The target was a phasin domain-containing protein from Sphingomonas, possibly represented here by just one domain. Its binding site was a largely helical surface with adjoining loops, and the binder was a nanobody.

Target sequence: MQGVPAQAGGQQTVEAGFSAPESLAPAIETYLGCLGPTMQGISRKAGPQFADGMRKVVDQTLEHCAPSRAKARRLGLRLIQGDAKVAAADREATVDHTLAEIDAVFRRMPDQLPPEERPEAEKARP

Starting nanobody: EVQLAESGGGLVEPGGSLRLSCAASGRDIIVPNMGWGRQAPGKQRELVATINFFGYAYYVDSVKGRFTISRDNAKNTVYLQMNSLKPEDTAVYYCNAFILSAGRLGYSSWGQGTQVTVSS

Predicted starting complex, target first:
């Protein structure tokens, strides 16, 4: 289960973390190394956005980093071969699940804006 | 691992202001959400404010109009500007963040806390 620390209406939502085999750390680093700077750059150009605009930023980020995701997958499949903690039958699925969980975190970001918030260009600037 | 380092707490008179900061440090991390919670003596920790990567903020009603959350994505740092402070704002303020890192993928973390005391 993933999410962000947020409280709306008096209920705190704390994301349960998820983990991946340590063997995949270099592959994860490859993918995050594209995602972070790319989203930061696109977001800076777009300025503050509503949920639709944020979805576009996320989609553009994921599209831009698709080659890095593919590189991370290839690296991850090589790395996980040596991981005795992951059964051979599960290795490909584990790599794919790890990358999909990262994607899901990014896709979920636009949905965390409270529906009732009005975009007064957000008090202009956070 | 990833460290959350808070600063800026202190003693201030009613009506005064304080600015809290919290930096998330670590190698190749992404911080989709950051925020602040607080815990007054004898009370449960409550959310104060959150801000997502895009700069959209949420505040609990008791601080709206007085507190402003902001973030600097280049530094992975969140700020809380607290104006018009009241004695009931006295609490330990905790930084909160949801973090993506290569070492531990996807988790929420809390800082050590910084004391804010509003008293005459």
């Amino acid at each position: 289960m993933q999410g962000v620390p947020a409280q709306a209406g008096g209920q705190q939502t704390v994301e349960a973390g998820f983990s991946a085999p340590e063997s995949l750390a270099p592959a994860i680093e490859t993918y995050l190394g594209c995602l972070g700077p790319t989203m930061q750059g696109i977001s800076r150009k777009a300025g503050p956005q509503f949920a639709d605009g944020m979805r576009k930023v996320v989609d553009q980020t994921l599209e831009h980093c698709a080659p890095s995701r593919a590189k991370a997958r290839r690296l991850g499949l090589r790395l996980i071969q040596g991981d005795a903690k992951v059964a051979a039958a599960d290795r490909e699925a584990t790599v794919d699940h790890t990358l999909a969980e990262i994607d899901a975190v990014f896709r979920r970001m636009p949905d965390q804006l409270p529906p009732e918030e009005r975009p007064e260009a957000e008090k202009a600037r956070p | 691992e990833v460290q959350l380092a808070e600063s800026g707490g202190g003693l201030v008179e009613p009506g005064g202001s304080l600015r809290l900061s919290c930096a998330a440090s670590g190698r190749d991390i992404i911080v989709p959400n950051m925020g602040w919670g607080r815990q007054a003596p004898g009370k449960q920790r409550e959310l104060v404010a959150t801000i997502n990567f895009f700069g959209y903020a949420y505040y609990v009603d008791s601080v709206k109009g007085r507190f402003t959350i902001s973030r600097d994505n280049a530094k992975n740092t969140v700020y809380l500007q607290m104006n018009s402070l009241k004695p009931e704002d006295t609490a330990v303020y905790y930084c909160n963040a949801f973090i993506l890192s290569a070492g531990r993928l996807g988790y929420s973390s809390w800082g050590q806390g910084t004391q804010v005391t509003v008293s005459s």

All structures and binding outcomes here were computed, and none was measured in an assay. Residues are numbered sequentially along each chain, not by an antibody scheme.

In the starting model, the nanobody's CDR1 placed Ile30 against target Leu32, Leu35, Gly36 and Phe106, while its Arg27 formed a salt bridge with target Glu29. CDR2 contributed three aromatic side chains, and CDR3 lay against both helical and loop residues. Each variant was made from the best design so far, called the parent, and compared with it. All substitutions were in the nanobody.

Changing Phe53 to Lys in CDR2 together with Ser108 to Gly in CDR3 was expected to weaken binding greatly. Phe53 had rested against target Met39 and Gln40, whereas Ser108 only grazed target Pro5. The variant had no reliable pose. Lysine may have been a poor partner for methionine, or glycine may have loosened the loop, but the effects could not be separated.

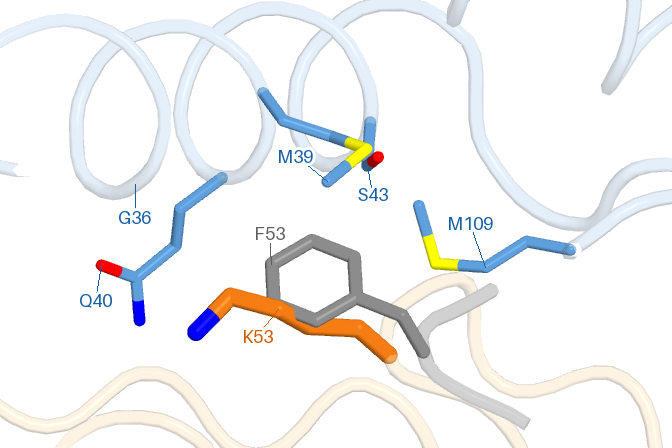
Phe53 to Lys near target Met39 and Gln40, with the old side chain in gray, the new one in orange and target residues in blue. These views use one predicted model apiece and draw its polar contacts as dashes; the text goes by what most predictions agree on, which may be fewer bonds.

For the binder carrying Pro32 to Phe in CDR1 and Tyr56 to Thr in CDR2, predicted association was strongly disfavored relative to the parent. Pro32 had packed against target Met109. Tyr56 had hydrogen-bonded to the backbone of target Gln49 and Phe50 and contacted Met54, Leu113 and Glu122. The variant could not be placed with confidence. Either crowding by phenylalanine or threonine's shorter reach could have been responsible.

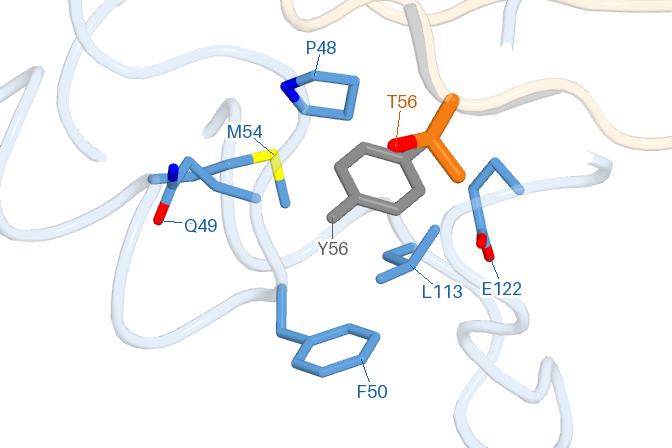
Tyr56 to Thr near target Gln49, Phe50 and Met54, with the variant laid onto the parent's pose.

When Ala102 to Tyr was introduced into CDR3, modelled binding was much weaker. The alanine had nestled against target Ala25, Ile28 and Glu29, and no dependable pose emerged with tyrosine. A methyl group lying this close to a helix probably left no room for an aromatic ring.

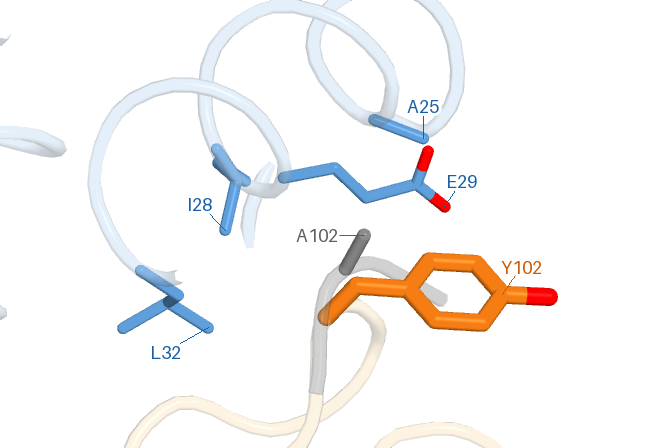
Ala102 to Tyr beside target Ala25, Ile28, Glu29 and Leu32.

Pairing Phe54 to Tyr in CDR2 with Gly106 to Glu in CDR3 severely compromised predicted affinity. Phe54 had occupied a hydrophobic patch formed by target Met54, Val57, Val58 and Met109, and Gly106 had shared a backbone hydrogen bond with target Phe18. The variant's pose was uncertain. Burying a hydroxyl can be costly, as can adding a charged side chain where backbones meet, so either substitution was a plausible cause.

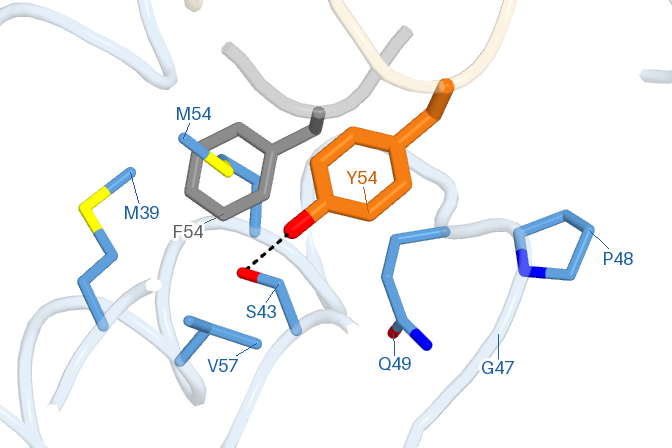
Phe54 to Tyr near target Met39, Met54 and Val57.

Gly103 to His, in CDR3, was expected to improve binding. The glycine had made no consistent contact, whereas histidine formed a hydrogen bond with target Glu22, and the pose shifted. An imidazole can donate a hydrogen bond to a carboxylate, which probably helped, although the repositioning may also have contributed. This variant became the parent.

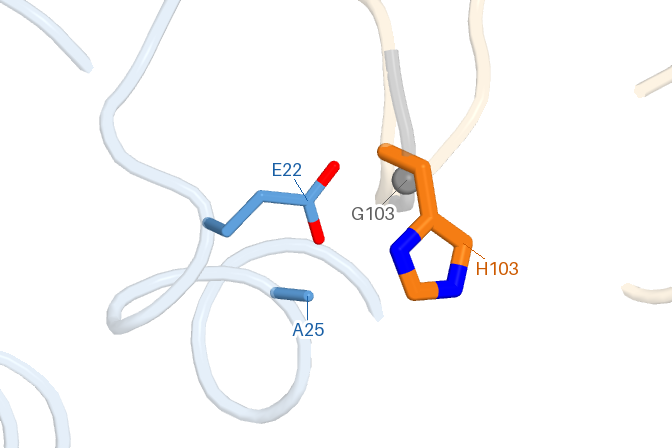
Gly103 to His beside target Glu22 and Ala25.

With Ser109 to Ile in CDR3, predicted association was on par with the parent. Serine's hydrogen bond to target Gln12 gave way to glancing contacts with Gln11, Gln12 and Thr13. That bond apparently added little, as is common when water competes for the same groups. The substitution was not kept.

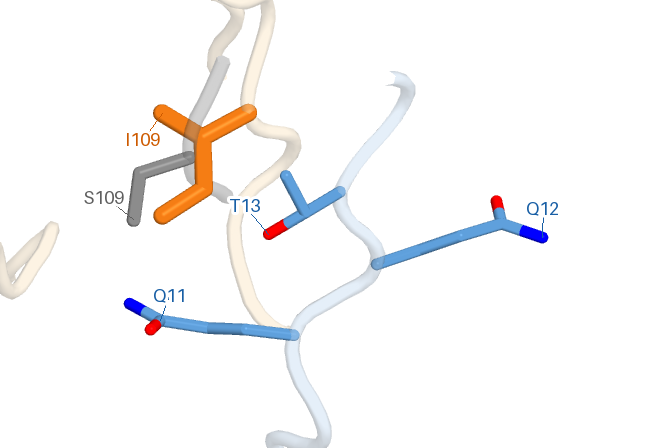
Ser109 to Ile next to target Gln11, Gln12 and Thr13.

When Tyr58 to Trp in CDR2 and Tyr107 to Lys in CDR3 were introduced together, modelled binding was essentially unchanged. Tyr58 had no stable contact in this parent, and tryptophan only brushed target Gln7, Pro114 and Glu117. Position 107 traded light contact with target Val14 and Glu15 for light contact with Gly17. The pose moved, and the nanobody's Gly106 regained its backbone bond to target Phe18. Both substituted positions appeared peripheral, and neither change was retained.

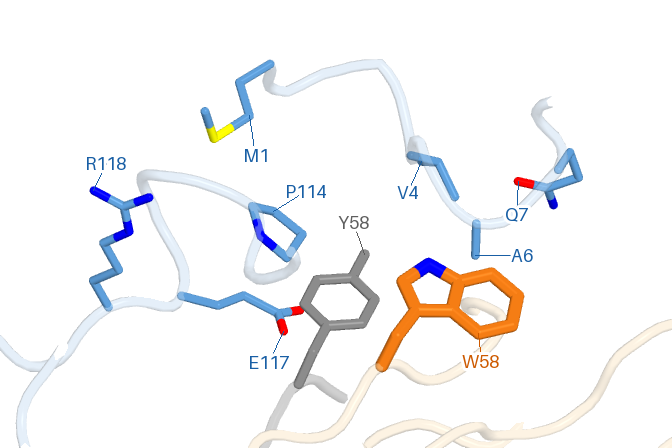
Tyr58 to Trp near target Gln7, Pro114 and Glu117.

The Phe98 to Tyr substitution in CDR3 boosted predicted affinity. Phenylalanine had only skimmed target Gly3 and Val105, while tyrosine packed against Val105 and hydrogen-bonded to target Arg108. Tyrosine likely suited this spot because it offered a ring to the nonpolar residue and a hydroxyl to the charged one. It joined His103 in the new parent.

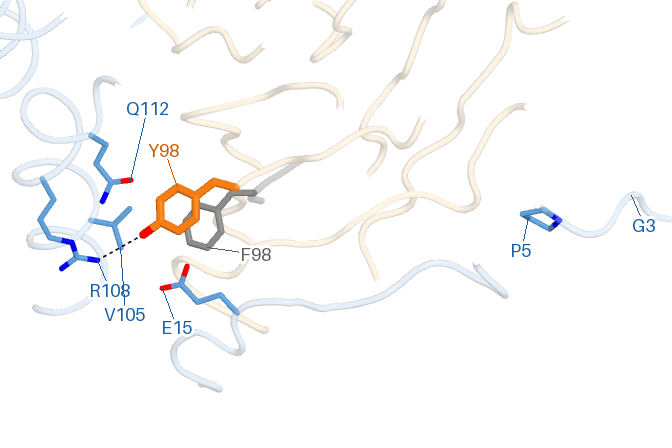
Phe98 to Tyr near target Glu15, Val105 and Arg108.

Asn33 to Glu, in CDR1, was expected to weaken binding. Both side chains made only marginal contact with target Gln112. Elsewhere, the nanobody's Tyr98 lost its packing on target Val105, while Tyr56 and Leu105 gained contacts with target Met54 and Ile28, respectively. These mixed changes did not clearly explain the result, and Asn33 stayed.

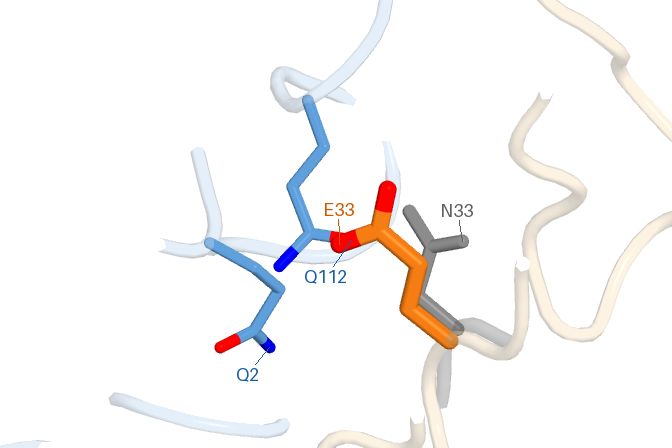
Asn33 to Glu near target Gln2 and Gln112.

For the binder carrying Leu105 to Met in CDR3, predicted association was less favorable than for the parent. Leucine had packed against target Phe18 and Ile102 and made a backbone hydrogen bond with Phe18. In a shifted pose, methionine lay against target Phe18, Ser19, Ala20 and Ile28, giving up both Ile102 and the bond. The nanobody's Gly106 and Leu100 picked up contacts with Phe18, but these apparently did not compensate. Leucine was retained.

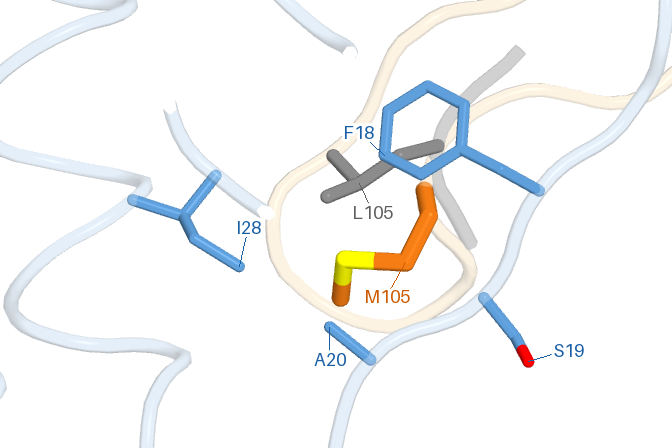
Leu105 to Met near target Phe18, Ser19, Ala20 and Ile28, with the parent laid onto the new pose.

When Pro32 to Leu and Leu105 to Ile were introduced together, modelled binding fell sharply. With no reliable pose, it was unclear what became of proline's contact with target Met109 or leucine's contacts with target Phe18 and Ile102. Both substitutions preserved hydrophobicity while changing shape, and this variant alone could not show which mattered.

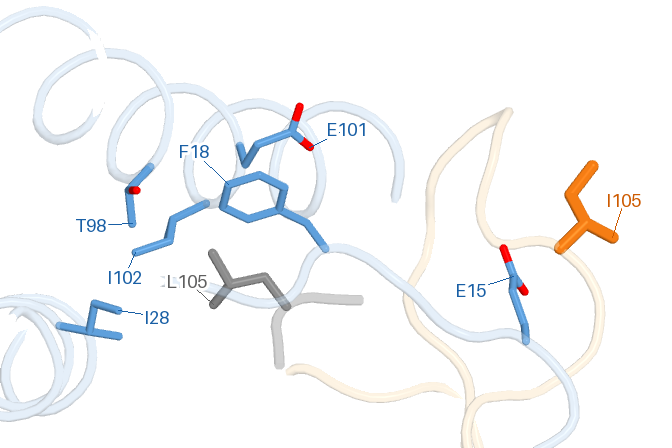
Leu105 to Ile near target Phe18, Glu101 and Ile102, with the variant laid onto the parent's pose.

The His103 to Gln substitution compromised predicted affinity. In the parent, histidine hydrogen-bonded to target Glu22 and also made a backbone bond with target Ala20. Glutamine, like the original glycine, held no lasting contact. It can also donate hydrogen bonds, so histidine's advantage probably lay partly in the geometry of its rigid ring. His103 remained.

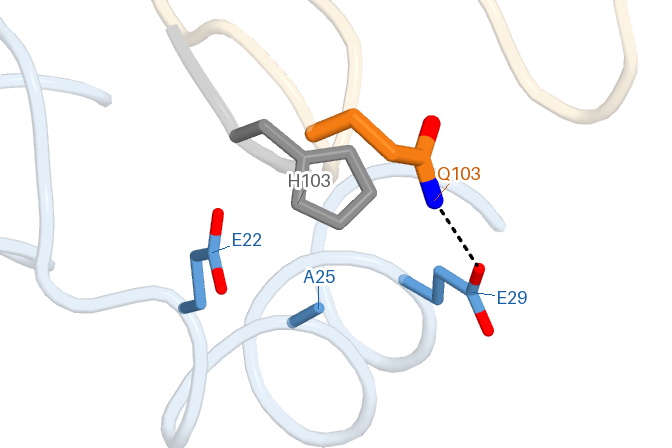
His103 to Gln beside target Glu22, Ala25 and Glu29.

Leu105 to Ile combined with Ser108 to Thr was expected to improve binding. Isoleucine preserved the backbone bond to target Phe18 and the packing on Phe18 and Ile102, and added contact with target Glu101. Ser108 had made backbone bonds with target Val14 and Glu15. Threonine kept the one to Glu15 and also hydrogen-bonded to the backbone of Thr13 and Glu15. The nanobody's Tyr56 and Leu100 gained packing on target Met54 and Ile102, respectively.

Both new residues are beta-branched, a shape that may have steadied CDR3 in an extended conformation along the target loop. Neither could be credited alone, and both were carried forward.

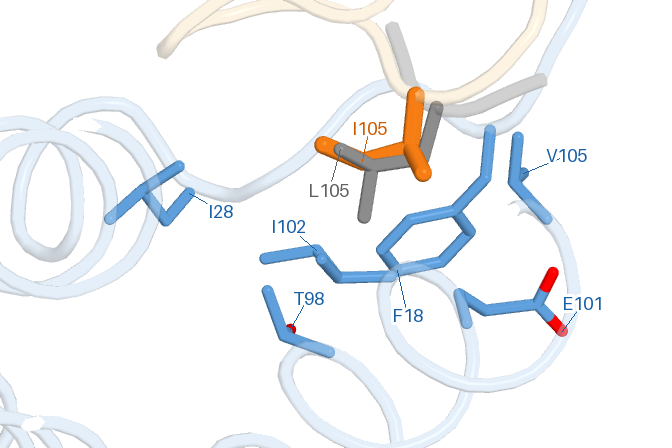
Leu105 to Ile among target Phe18, Ile28, Glu101 and Ile102.

For the binder carrying Pro32 to Leu alone, predicted association was strongly disfavored. Proline had still been packed against target Met109, and leucine left no trustworthy pose. This substitution could therefore account for the earlier loss when it accompanied Ile105. Together with the variant containing Phe32, it suggested that CDR1 needed proline's compactness, its backbone constraint, or both. Proline stayed.

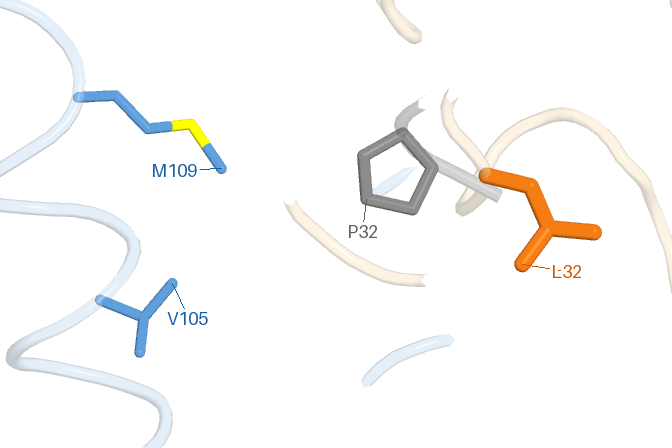
Pro32 to Leu near target Val105 and Met109.

When Ile105 to Tyr was introduced, modelled binding was greatly weakened. Tyrosine kept the backbone bond and packing with target Phe18 and added a hydrogen bond to the backbone of target Ser19. However, like methionine, it lay against Ser19, Ala20 and Ile28, and it lost Glu101 and Ile102. The nanobody's Tyr98, Leu100 and His103 also lost contacts with target Val105, Ile102 and Ala20, respectively. The ring was probably too large for the space beside Ile102, and the new bond did not offset the disruption.

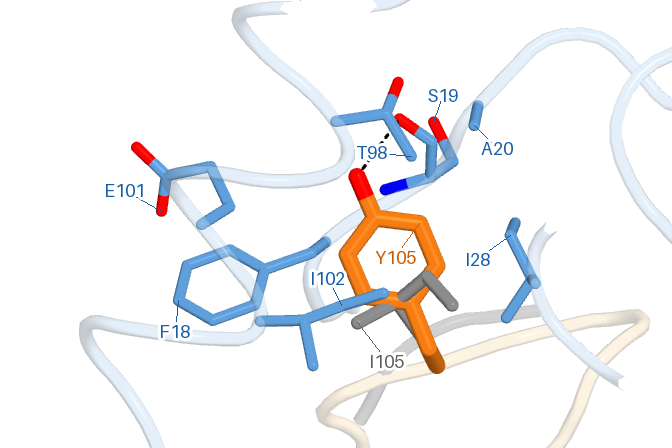
Ile105 to Tyr among target Phe18, Ser19, Ala20, Ile28 and Ile102.

The best design carried four substitutions, all in CDR3: Phe98 to Tyr, Gly103 to His, Leu105 to Ile and Ser108 to Thr. It was predicted to bind far better than the starting nanobody, with a confidently modelled interface in which Tyr98 also hydrogen-bonded to target Glu15.

Final nanobody: EVQLAESGGGLVEPGGSLRLSCAASGRDIIVPNMGWGRQAPGKQRELVATINFFGYAYYVDSVKGRFTISRDNAKNTVYLQMNSLKPEDTAVYYCNAYILSAHRIGYTSWGQGTQVTVSS

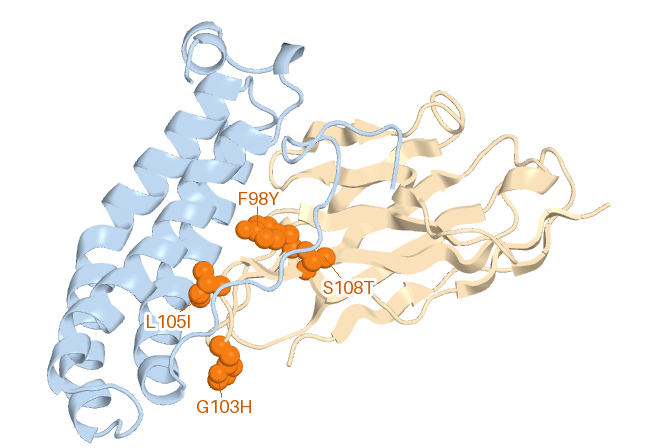
The final complex, with the target in pale blue, the nanobody in pale orange and side chains that differ from the start as orange spheres.

For this target, the predictions favored a closely fitted hydrophobic interface with well-placed polar partners. In CDR3, that meant a branched aliphatic residue at 105 against target Phe18 and Ile102, a small one at 102, tyrosine at 98 for target Val105 and Arg108, and histidine at 103 for target Glu22. Threonine at 108, bonded to the target's loop backbone, was favored in combination with Ile105. In CDR1, the predictions favored keeping Pro32. The nanobody's Ile30 and Leu100 supplied further packing but were never varied, and its CDR2 aromatics at 53, 54 and 56 were changed only in pairs with other positions, so their individual requirements remained uncertain.

The predictions argued against larger side chains at binder positions 32 and 102, methionine or tyrosine at 105, glutamine at 103 and glutamate at 33. The substitutions tried at 58, 107 and 109 offered no predicted gain.